# Editing a minibinder against a fructose PTS IIA component

The starting design is a 70-residue helical minibinder, and its target is the IIA component of a bacterial phosphotransferase system (PTS) from the fructose subfamily. All structures and binding effects described here are computed, and none has been measured.

Target sequence: MTVNLMDLMPMSLVKLDLKGCTREEVIEEMAEMICCEGFLGDRDAYVRDVMAREALGTTGVGMGIAIPHGKSSGVKKPCVAFGRKASGIEWGSLDGEPARLVFMIAVPAEGALDQHLKILQSLSRRLMDDPLREGLMRATSPSDAIALLCRED

Starting binder sequence: SKVAEIRRKIRTAGRDIEIVAPKLSPEFLKELLEDLKRAEKYVKEAENDKLTEKELKEIQEFLIVVYLLQ

Modelled complex:
């Protein structure tokens, strides 16, 4: 069971120089990017749903990774956005480390029962690969980052 | 011990899967249960309180997925 990130992550949803300094600022920054690309019908609803999910427990899973997400009626089409902040963002992560690689998932509330879960599974599997995380930290363009994420093995 | 901690996390993940199971497709639930059984087998068969790097990676992937389902 895999998901093709090229179908869900256009280059315009990759930002290698995140400006936000806090978890909340980064979530807002990435939601704005997702909205500007036409994936959201209600940006504020999506942000609220992501914040509500975050309040249940951090999405900073460790190893410099955060995966803010939430099913939302504010989402028109499913997508994944990738953001990098090399200096790190405090995310309350499970291993106590700052987040540097942020993957934000947007899926509609209806008709996407398994899609959200399949995206989470695929990302978790890929991101356990140390070379992949190291490569994403060094990527110099959105196309380089996407190529790394879509490379099998 | 390290393996004992991992075993407790796997047990918790098993209970979490039961809670969310009605919301999952049969196919995805089957996949999670297969992953659970594999993780349980790794810790049951661990020698000298050690897991291989591959086994640890697979368990961590599984635990992260279940954690994020909340």
């Amino acid at each position: 069971m895999t998901v093709n990130l090229m179908d869900l992550m256009p280059m315009s949803l990759v930002k290698l120089d995140l400006k936000g300094c806090t978890r909340e600022e980064v979530i807002e920054e990435m939601a704005e990017m997702i909205c500007c690309e036409g994936f959201l019908g209600d940006r504020d609803a999506y942000v609220r749903d992501v914040m509500a999910r975050e309040a249940l427990g951090t999405t900073g899973v460790g190893m410099g990774i955060a995966i803010p997400h939430g099913k939302s009626s504010g989402v028109k089409k499913p997508c994944v956005a990738f953001g990098r902040k090399a200096s790190g963002i405090e995310w309350g992560s499970l291993d106590g480390e700052p987040a540097r690689l942020v993957f934000m998932i947007a899926v509609p509330a209806e008709g996407a029962l398994d899609q959200h879960l399949k995206i989470l599974q695929s990302l978790s599997r890929r991101l356990m690969d140390d070379p992949l995380r190291e490569g994403l930290m060094r990527a110099t363009s959105p196309s380089d980052a996407i190529a790394l994420l879509c490379r099998e093995d | 011990s390290k393996v004992a901690e991992i075993r407790r996390k796997i047990r918790t993940a098993g209970r979490d899967i039961e809670i969310v199971a009605p919301k999952l497709s049969p196919e995805f639930l089957k996949e999670l249960l297969e992953d659970l059984k594999r993780a349980e087998k790794y810790v049951k068969e661990a020698e000298n309180d050690k897991l291989t790097e591959k086994e640890l990676k697979e368990i961590q992937e599984f635990l992260i997925v279940v954690y994020l389902l909340q």

The binder's third helix supplies much of the contact. Its I64 lies against target V61 and M128, Y67 meets target T58 and L94, and L68 nestles among target T59, V61, H69 and L120. Binder L24, F28 and L69 all lean on target L117, while binder S25 hydrogen-bonds to target D114.

Each mutant makes one edit to the binder and is compared with the running best, initially the starting design.

## 1. What does E61M do?

Binder E61, on the third helix, rests against target R125 and M128.

Prediction: The edit is neutral, so the starting design stays. Methionine keeps both neighbours and adds target S124, but the extra packing brings no apparent gain.

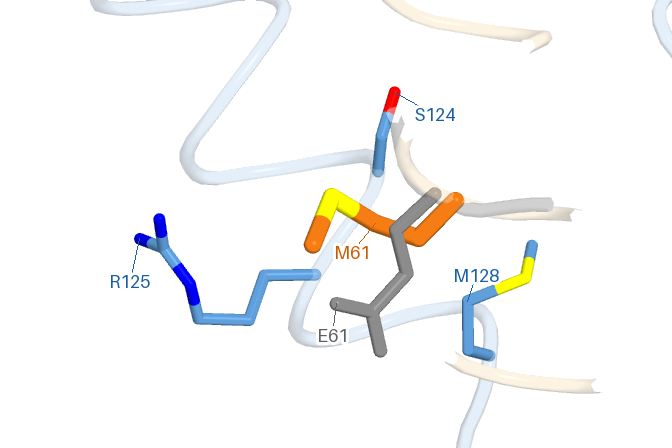
E61M beside target S124, R125 and M128, with the old side chain gray, the new one orange and target residues blue. Throughout, dashed lines are the polar contacts of just the one model drawn; some don't hold up in repeat predictions, and the text doesn't count them.

## 2. How does L24M fare?

L24 sits in the loop between the binder's first two helices, touching target L117.

Prediction: The modelled interaction is essentially unchanged. Methionine also reaches L117, so one flexible hydrophobic side chain seems to stand in for the other.

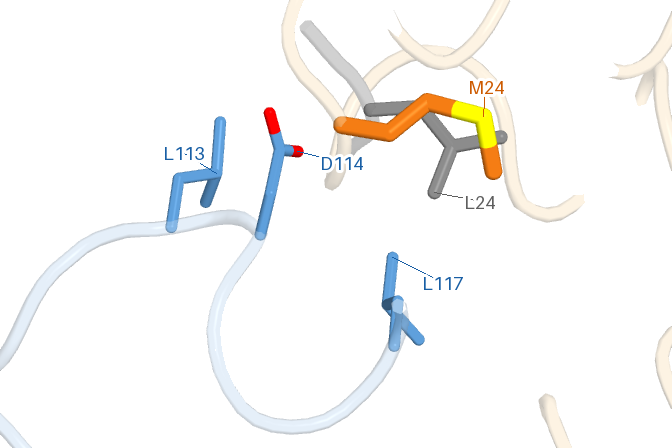
L24M with target L113, D114 and L117.

## 3. What happens with E27N?

Binder E27, on the second helix, only grazes target M1.

Prediction: The effect is neutral. Asparagine finds no lasting partner, as might be expected on the periphery. Binder S25 loses its backbone hydrogen bond to target D114 without evident cost.

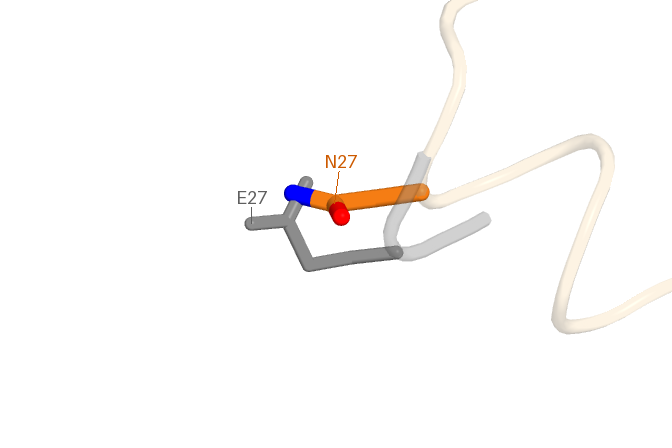
E27N, with no target residue near enough to draw.

## 4. What follows from L68P?

Binder L68 packs among target T59, V61, H69 and L120, and its backbone hydrogen-bonds to H69.

Prediction: The modelled interface deteriorates. The binder shifts, leaving proline against target L117 and L120 without the H69 bond. Other contacts form, but binder I64 leaves target M128 and binder Y67 leaves target L94. Proline probably distorts the helix end and cannot fill leucine's space.

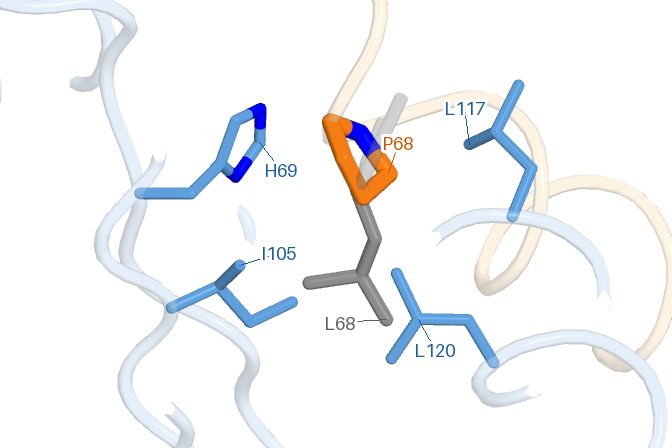
L68P with target H69, I105, L117 and L120, the old binder laid onto the new pose.

## 5. What is the effect of I64E?

Binder I64, on the third helix, lies against target V61 and M128.

Prediction: The modelled interaction gets much weaker, and no reliable binding arrangement emerges. Burying a charged carboxylate against these nonpolar side chains is probably too costly.

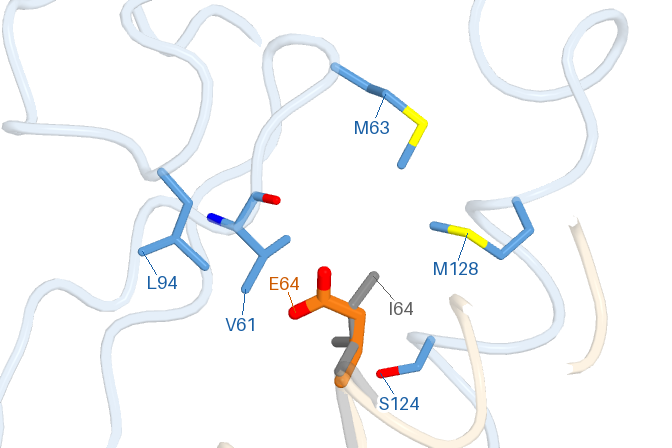
I64E laid onto the earlier design's pose, with target V61, M63, L94, S124 and M128.

## 6. And I64F?

This time an aromatic ring replaces the isoleucine that touches target V61 and M128.

Prediction: The edit is deleterious. Phenylalanine keeps both contacts and adds target M63, while binder Q60 settles against target M128. Despite the added contacts, the patch appears to prefer a more compact hydrophobic shape.

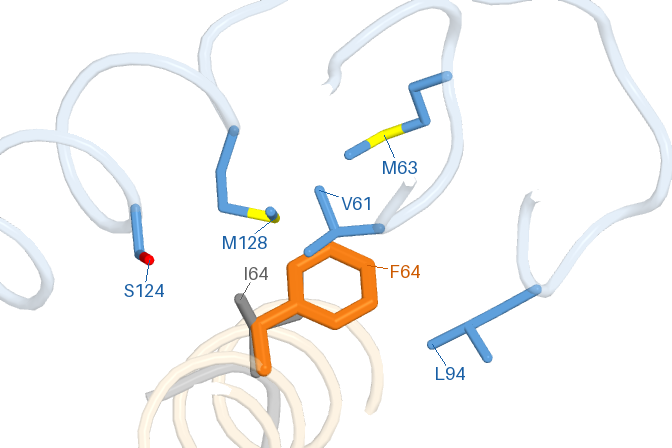
I64F with target V61, M63, L94, S124 and M128.

## 7. What does L24V change?

Valine shortens the binder loop side chain that rests on target L117.

Prediction: The modelled interface improves, and this mutant becomes the running best. Valine still touches L117, so the contacts do not explain the gain. Its short, branched shape might suit the loop better than leucine or methionine.

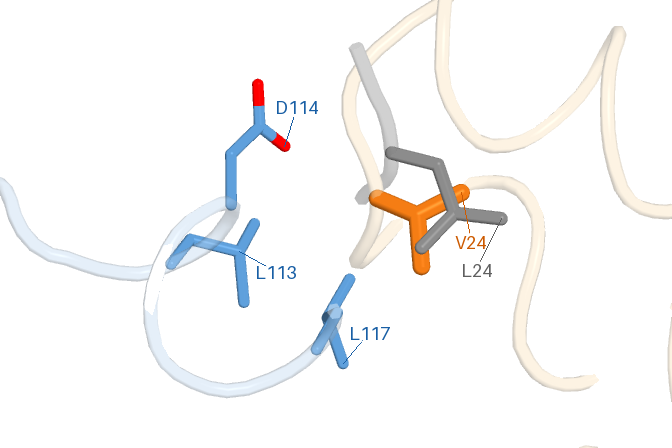
L24V with target L113, D114 and L117.

## 8. How does Q60L play out?

Binder Q60, on the third helix, makes only glancing contact with target M128.

Prediction: The modelled interaction gets weaker. Leucine does pack against M128, and binder F28 gains contact with target Q121, so the contacts leave the loss unexplained. This edge position may simply suit a polar residue.

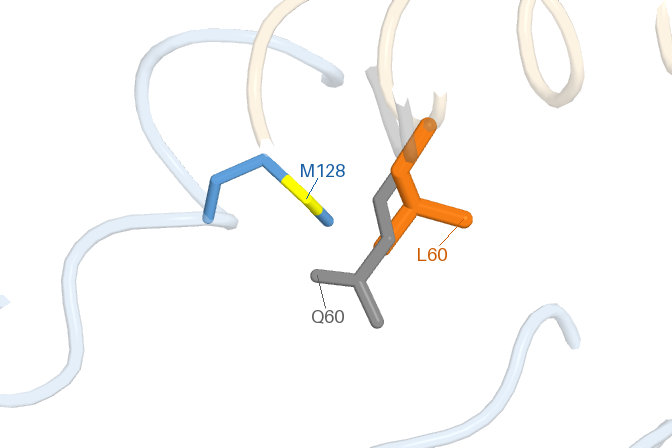
Q60L beside target M128.

## 9. What comes of Y67K?

Binder Y67 lies against target T58 and L94 and hydrogen-bonds to the T58 backbone.

Prediction: Lysine is deleterious here. It retains L94 but loses both the packing and the bond at T58. A flexible chain is probably a poor substitute for a flat ring with a polar tip.

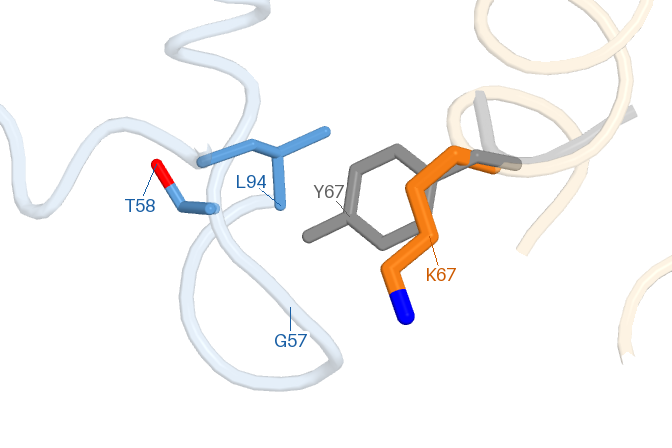
Y67K with target G57, T58 and L94.

## 10. What does L68Y do?

In the running best, binder L68 occupies the pocket of target T59, V61, H69 and L120, with backbone hydrogen bonds to target R53 and H69.

Prediction: The modelled interface deteriorates sharply, and the binder can no longer be placed with confidence. Tyrosine is likely too bulky for the pocket, and its hydroxyl may be hard to bury.

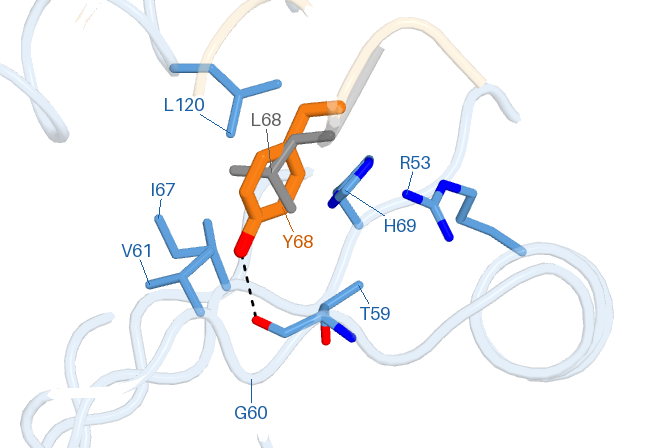
L68Y with target R53, T59, G60, V61, I67, H69 and L120.

## 11. What about L68Q?

Glutamine puts a polar side chain of roughly leucine's size among target T59, V61, H69 and L120.

Prediction: The modelled interaction gets far weaker. Glutamine keeps all of leucine's contacts, though binder E61 trades a salt bridge with target R125 for packing on target M128. The likely cost is stripping water from an amide in a largely nonpolar pocket.

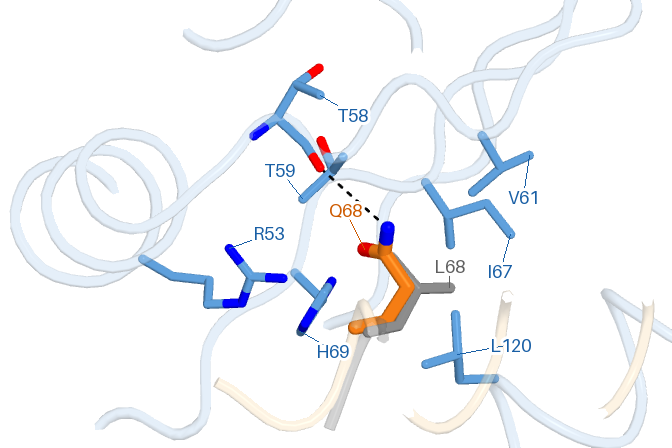
L68Q with target R53, T58, T59, V61, I67, H69 and L120.

## 12. How does L68I compare?

Isoleucine has the same atoms as the leucine in the target's T59, V61, H69 and L120 pocket, but branches closer to the backbone.

Prediction: The swap is deleterious. Isoleucine loses contact with target T59 and the backbone bond to target H69, suggesting that the pocket reads shape as well as hydrophobicity.

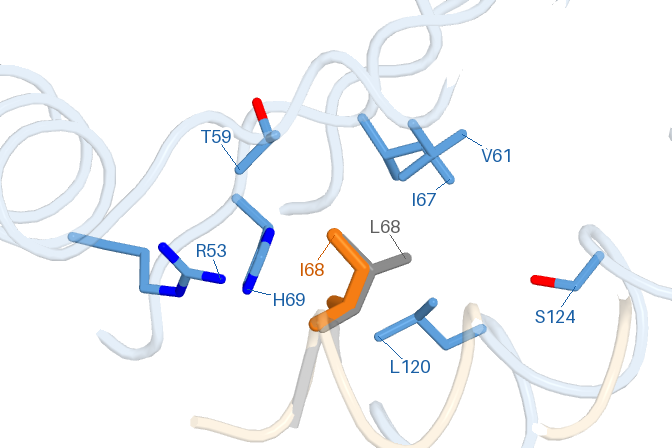
L68I with target R53, T59, V61, I67, H69, L120 and S124.

## 13. What happens with K57E?

This edit reverses the charge of binder K57, which in the running best just brushes target M128.

Prediction: The modelled interface deteriorates. Glutamate brushes M128 too, so direct contacts offer no explanation. Repulsion is plausible, since target D130 already lies near binder E53 in the starting design.

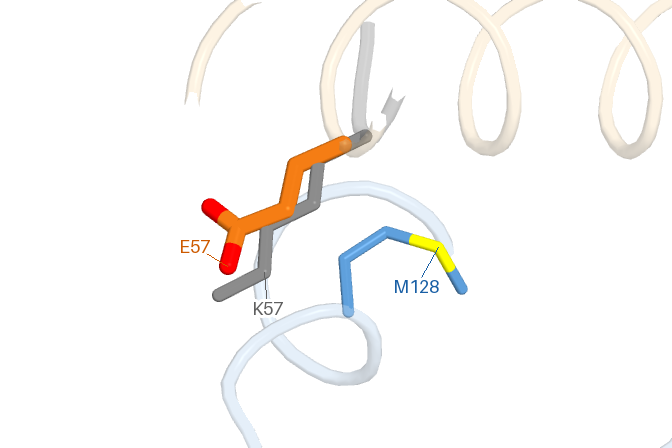
K57E beside target M128.

## 14. What is the effect of L68F?

Phenylalanine offers a nonpolar ring in place of the leucine held by target T59, V61, H69 and L120.

Prediction: The modelled interaction gets weaker. The ring touches the same residues, but the backbone bonds to target R53 and H69 disappear. Binder V24 and Y67 also lose target L117 and L94, respectively, although binder K57 gains a salt bridge to target D130. The extra bulk probably nudges the helix out of its seat.

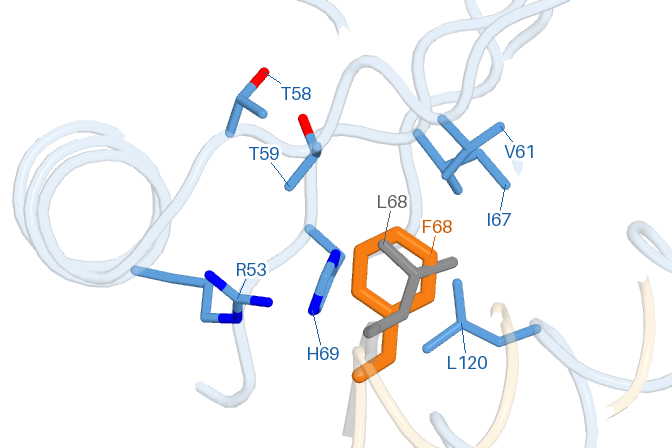
L68F with target R53, T58, T59, V61, I67, H69 and L120.

## 15. How does Y67R fare?

Arginine replaces the binder tyrosine that touches target T58 and L94 and bonds to the T58 backbone.

Prediction: The edit is deleterious. Like lysine, arginine holds on to L94 alone. Both results suggest that tyrosine's hold on T58 matters.

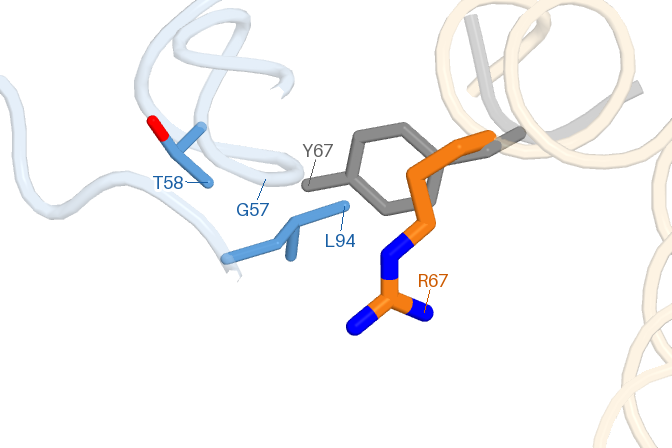
Y67R with target G57, T58 and L94.

## 16. What does F28H change?

Binder F28, on the second helix, leans on target L117.

Prediction: The modelled interaction gets much stronger, and this mutant, which retains L24V, becomes the running best. Histidine keeps L117, packs against target D114 and K118, and hydrogen-bonds to D114. A ring that can also donate a hydrogen bond seems well matched to this partly charged surface.

The surroundings adjust too. Binder V24 moves from target L117 to L113, joined there by binder V20 and K23. The salt bridge from binder E61 to target R125 and the backbone bond from binder L68 to target R53 are lost.

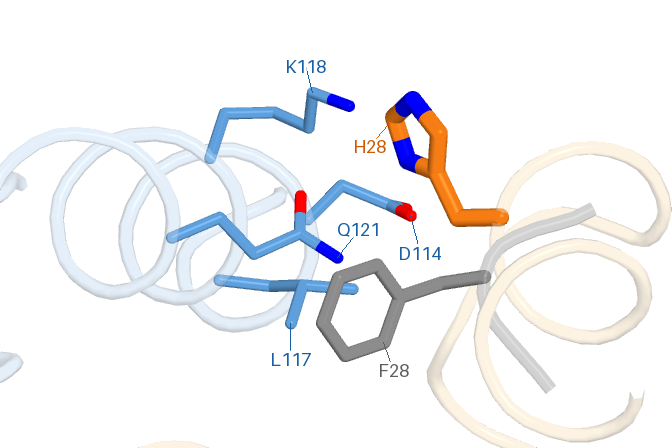
F28H with target D114, L117, K118 and Q121.

## 17. What follows from V65I?

Binder V65, on the third helix, contacts target L120 and Q121.

Prediction: The modelled interface is about the same, and the running best stands. Isoleucine adds target S124, while binder E61 loses its backbone bond to that residue. The changes may cancel.

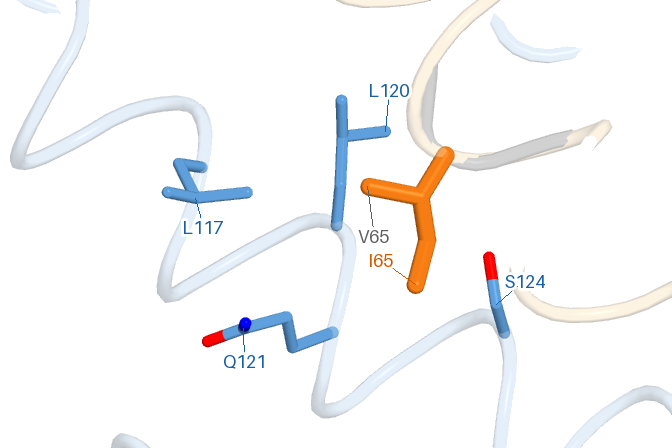
V65I with target L117, L120, Q121 and S124.

## 18. What does K9R do?

Binder K9, on the first helix, has no consistent contact with the target.

Prediction: The edit is neutral. Arginine keeps the charge and likewise stays clear of the target, which probably explains the indifference.

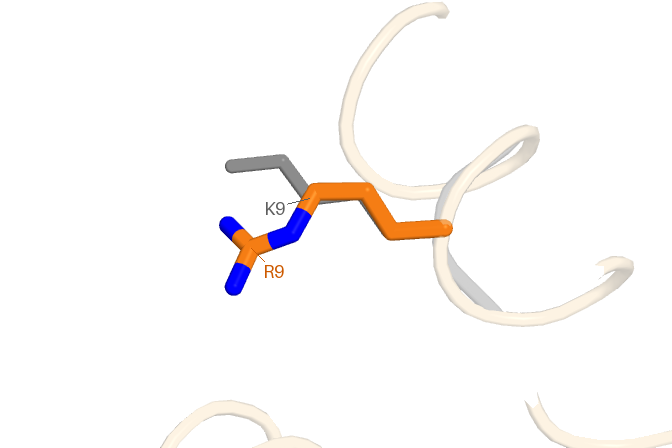
K9R, with no target residue close enough to show.

## 19. What comes of D35T?

Binder D35, on the second helix, only skims target Q121.

Prediction: The modelled interface deteriorates greatly. Threonine has no stable target contact. Binder V20 and K23 lose target L113, and binder S25 loses its backbone bond to target D114, although the bonds to target R125 and R53 return. Aspartate may help position this part of the binder, but its own contacts do not explain so large an effect.

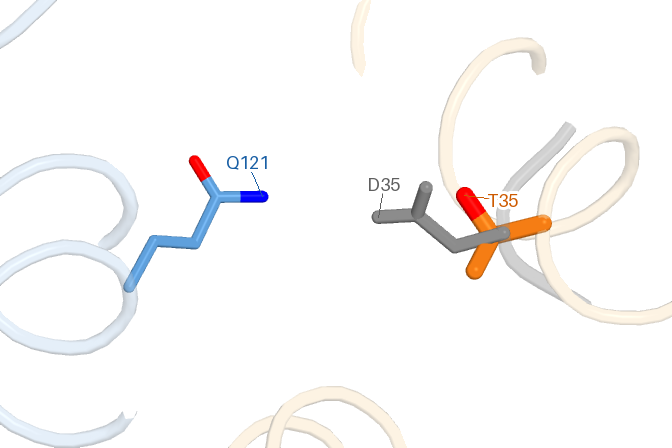
D35T beside target Q121.

## What does this target want from a binder?

The overall best is mutant 16, carrying L24V+F28H. Its modelled interaction is far stronger than that of the starting design, and its interface is predicted with confidence.

Final binder sequence: SKVAEIRRKIRTAGRDIEIVAPKVSPEHLKELLEDLKRAEKYVKEAENDKLTEKELKEIQEFLIVVYLLQ

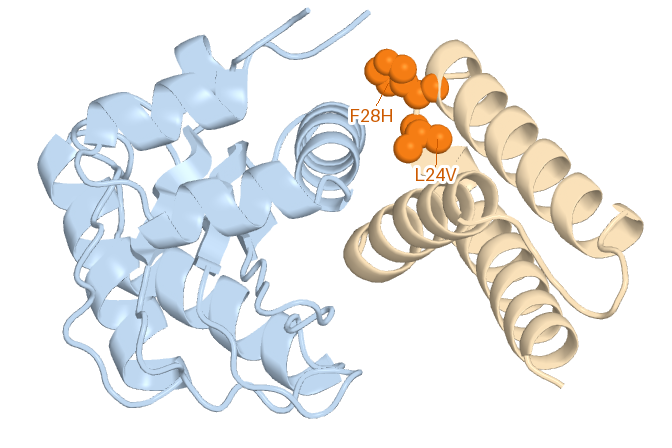
The final complex, with the target pale blue, the binder pale orange and the side chains that differ from the start as orange spheres.

On the binder's third helix, the predictions favor closely fitted side chains. Leucine at 68 suits the pocket around target T59, V61, H69 and L120 better than the polar, aromatic, differently branched or helix-breaking alternatives tried. Isoleucine at 64 suits target V61 and M128, and tyrosine at 67 provides both packing and a hydrogen bond at target T58.

Around target L113, D114, L117 and K118, they favor a small valine at binder position 24 and a hydrogen-bonding histidine at 28. They also favor keeping binder D35, Q60 and K57, the last of which forms a salt bridge with target D130 in the final model. Binder positions 9, 27, 61 and 65 tolerate the substitutions tried.

The predictions argue against added bulk or polarity at binder positions 64 and 68, long positive side chains at 67 and negative charge at 57. They also caution against assuming that more contact is better, or that a residue which scarcely meets the target is free to change.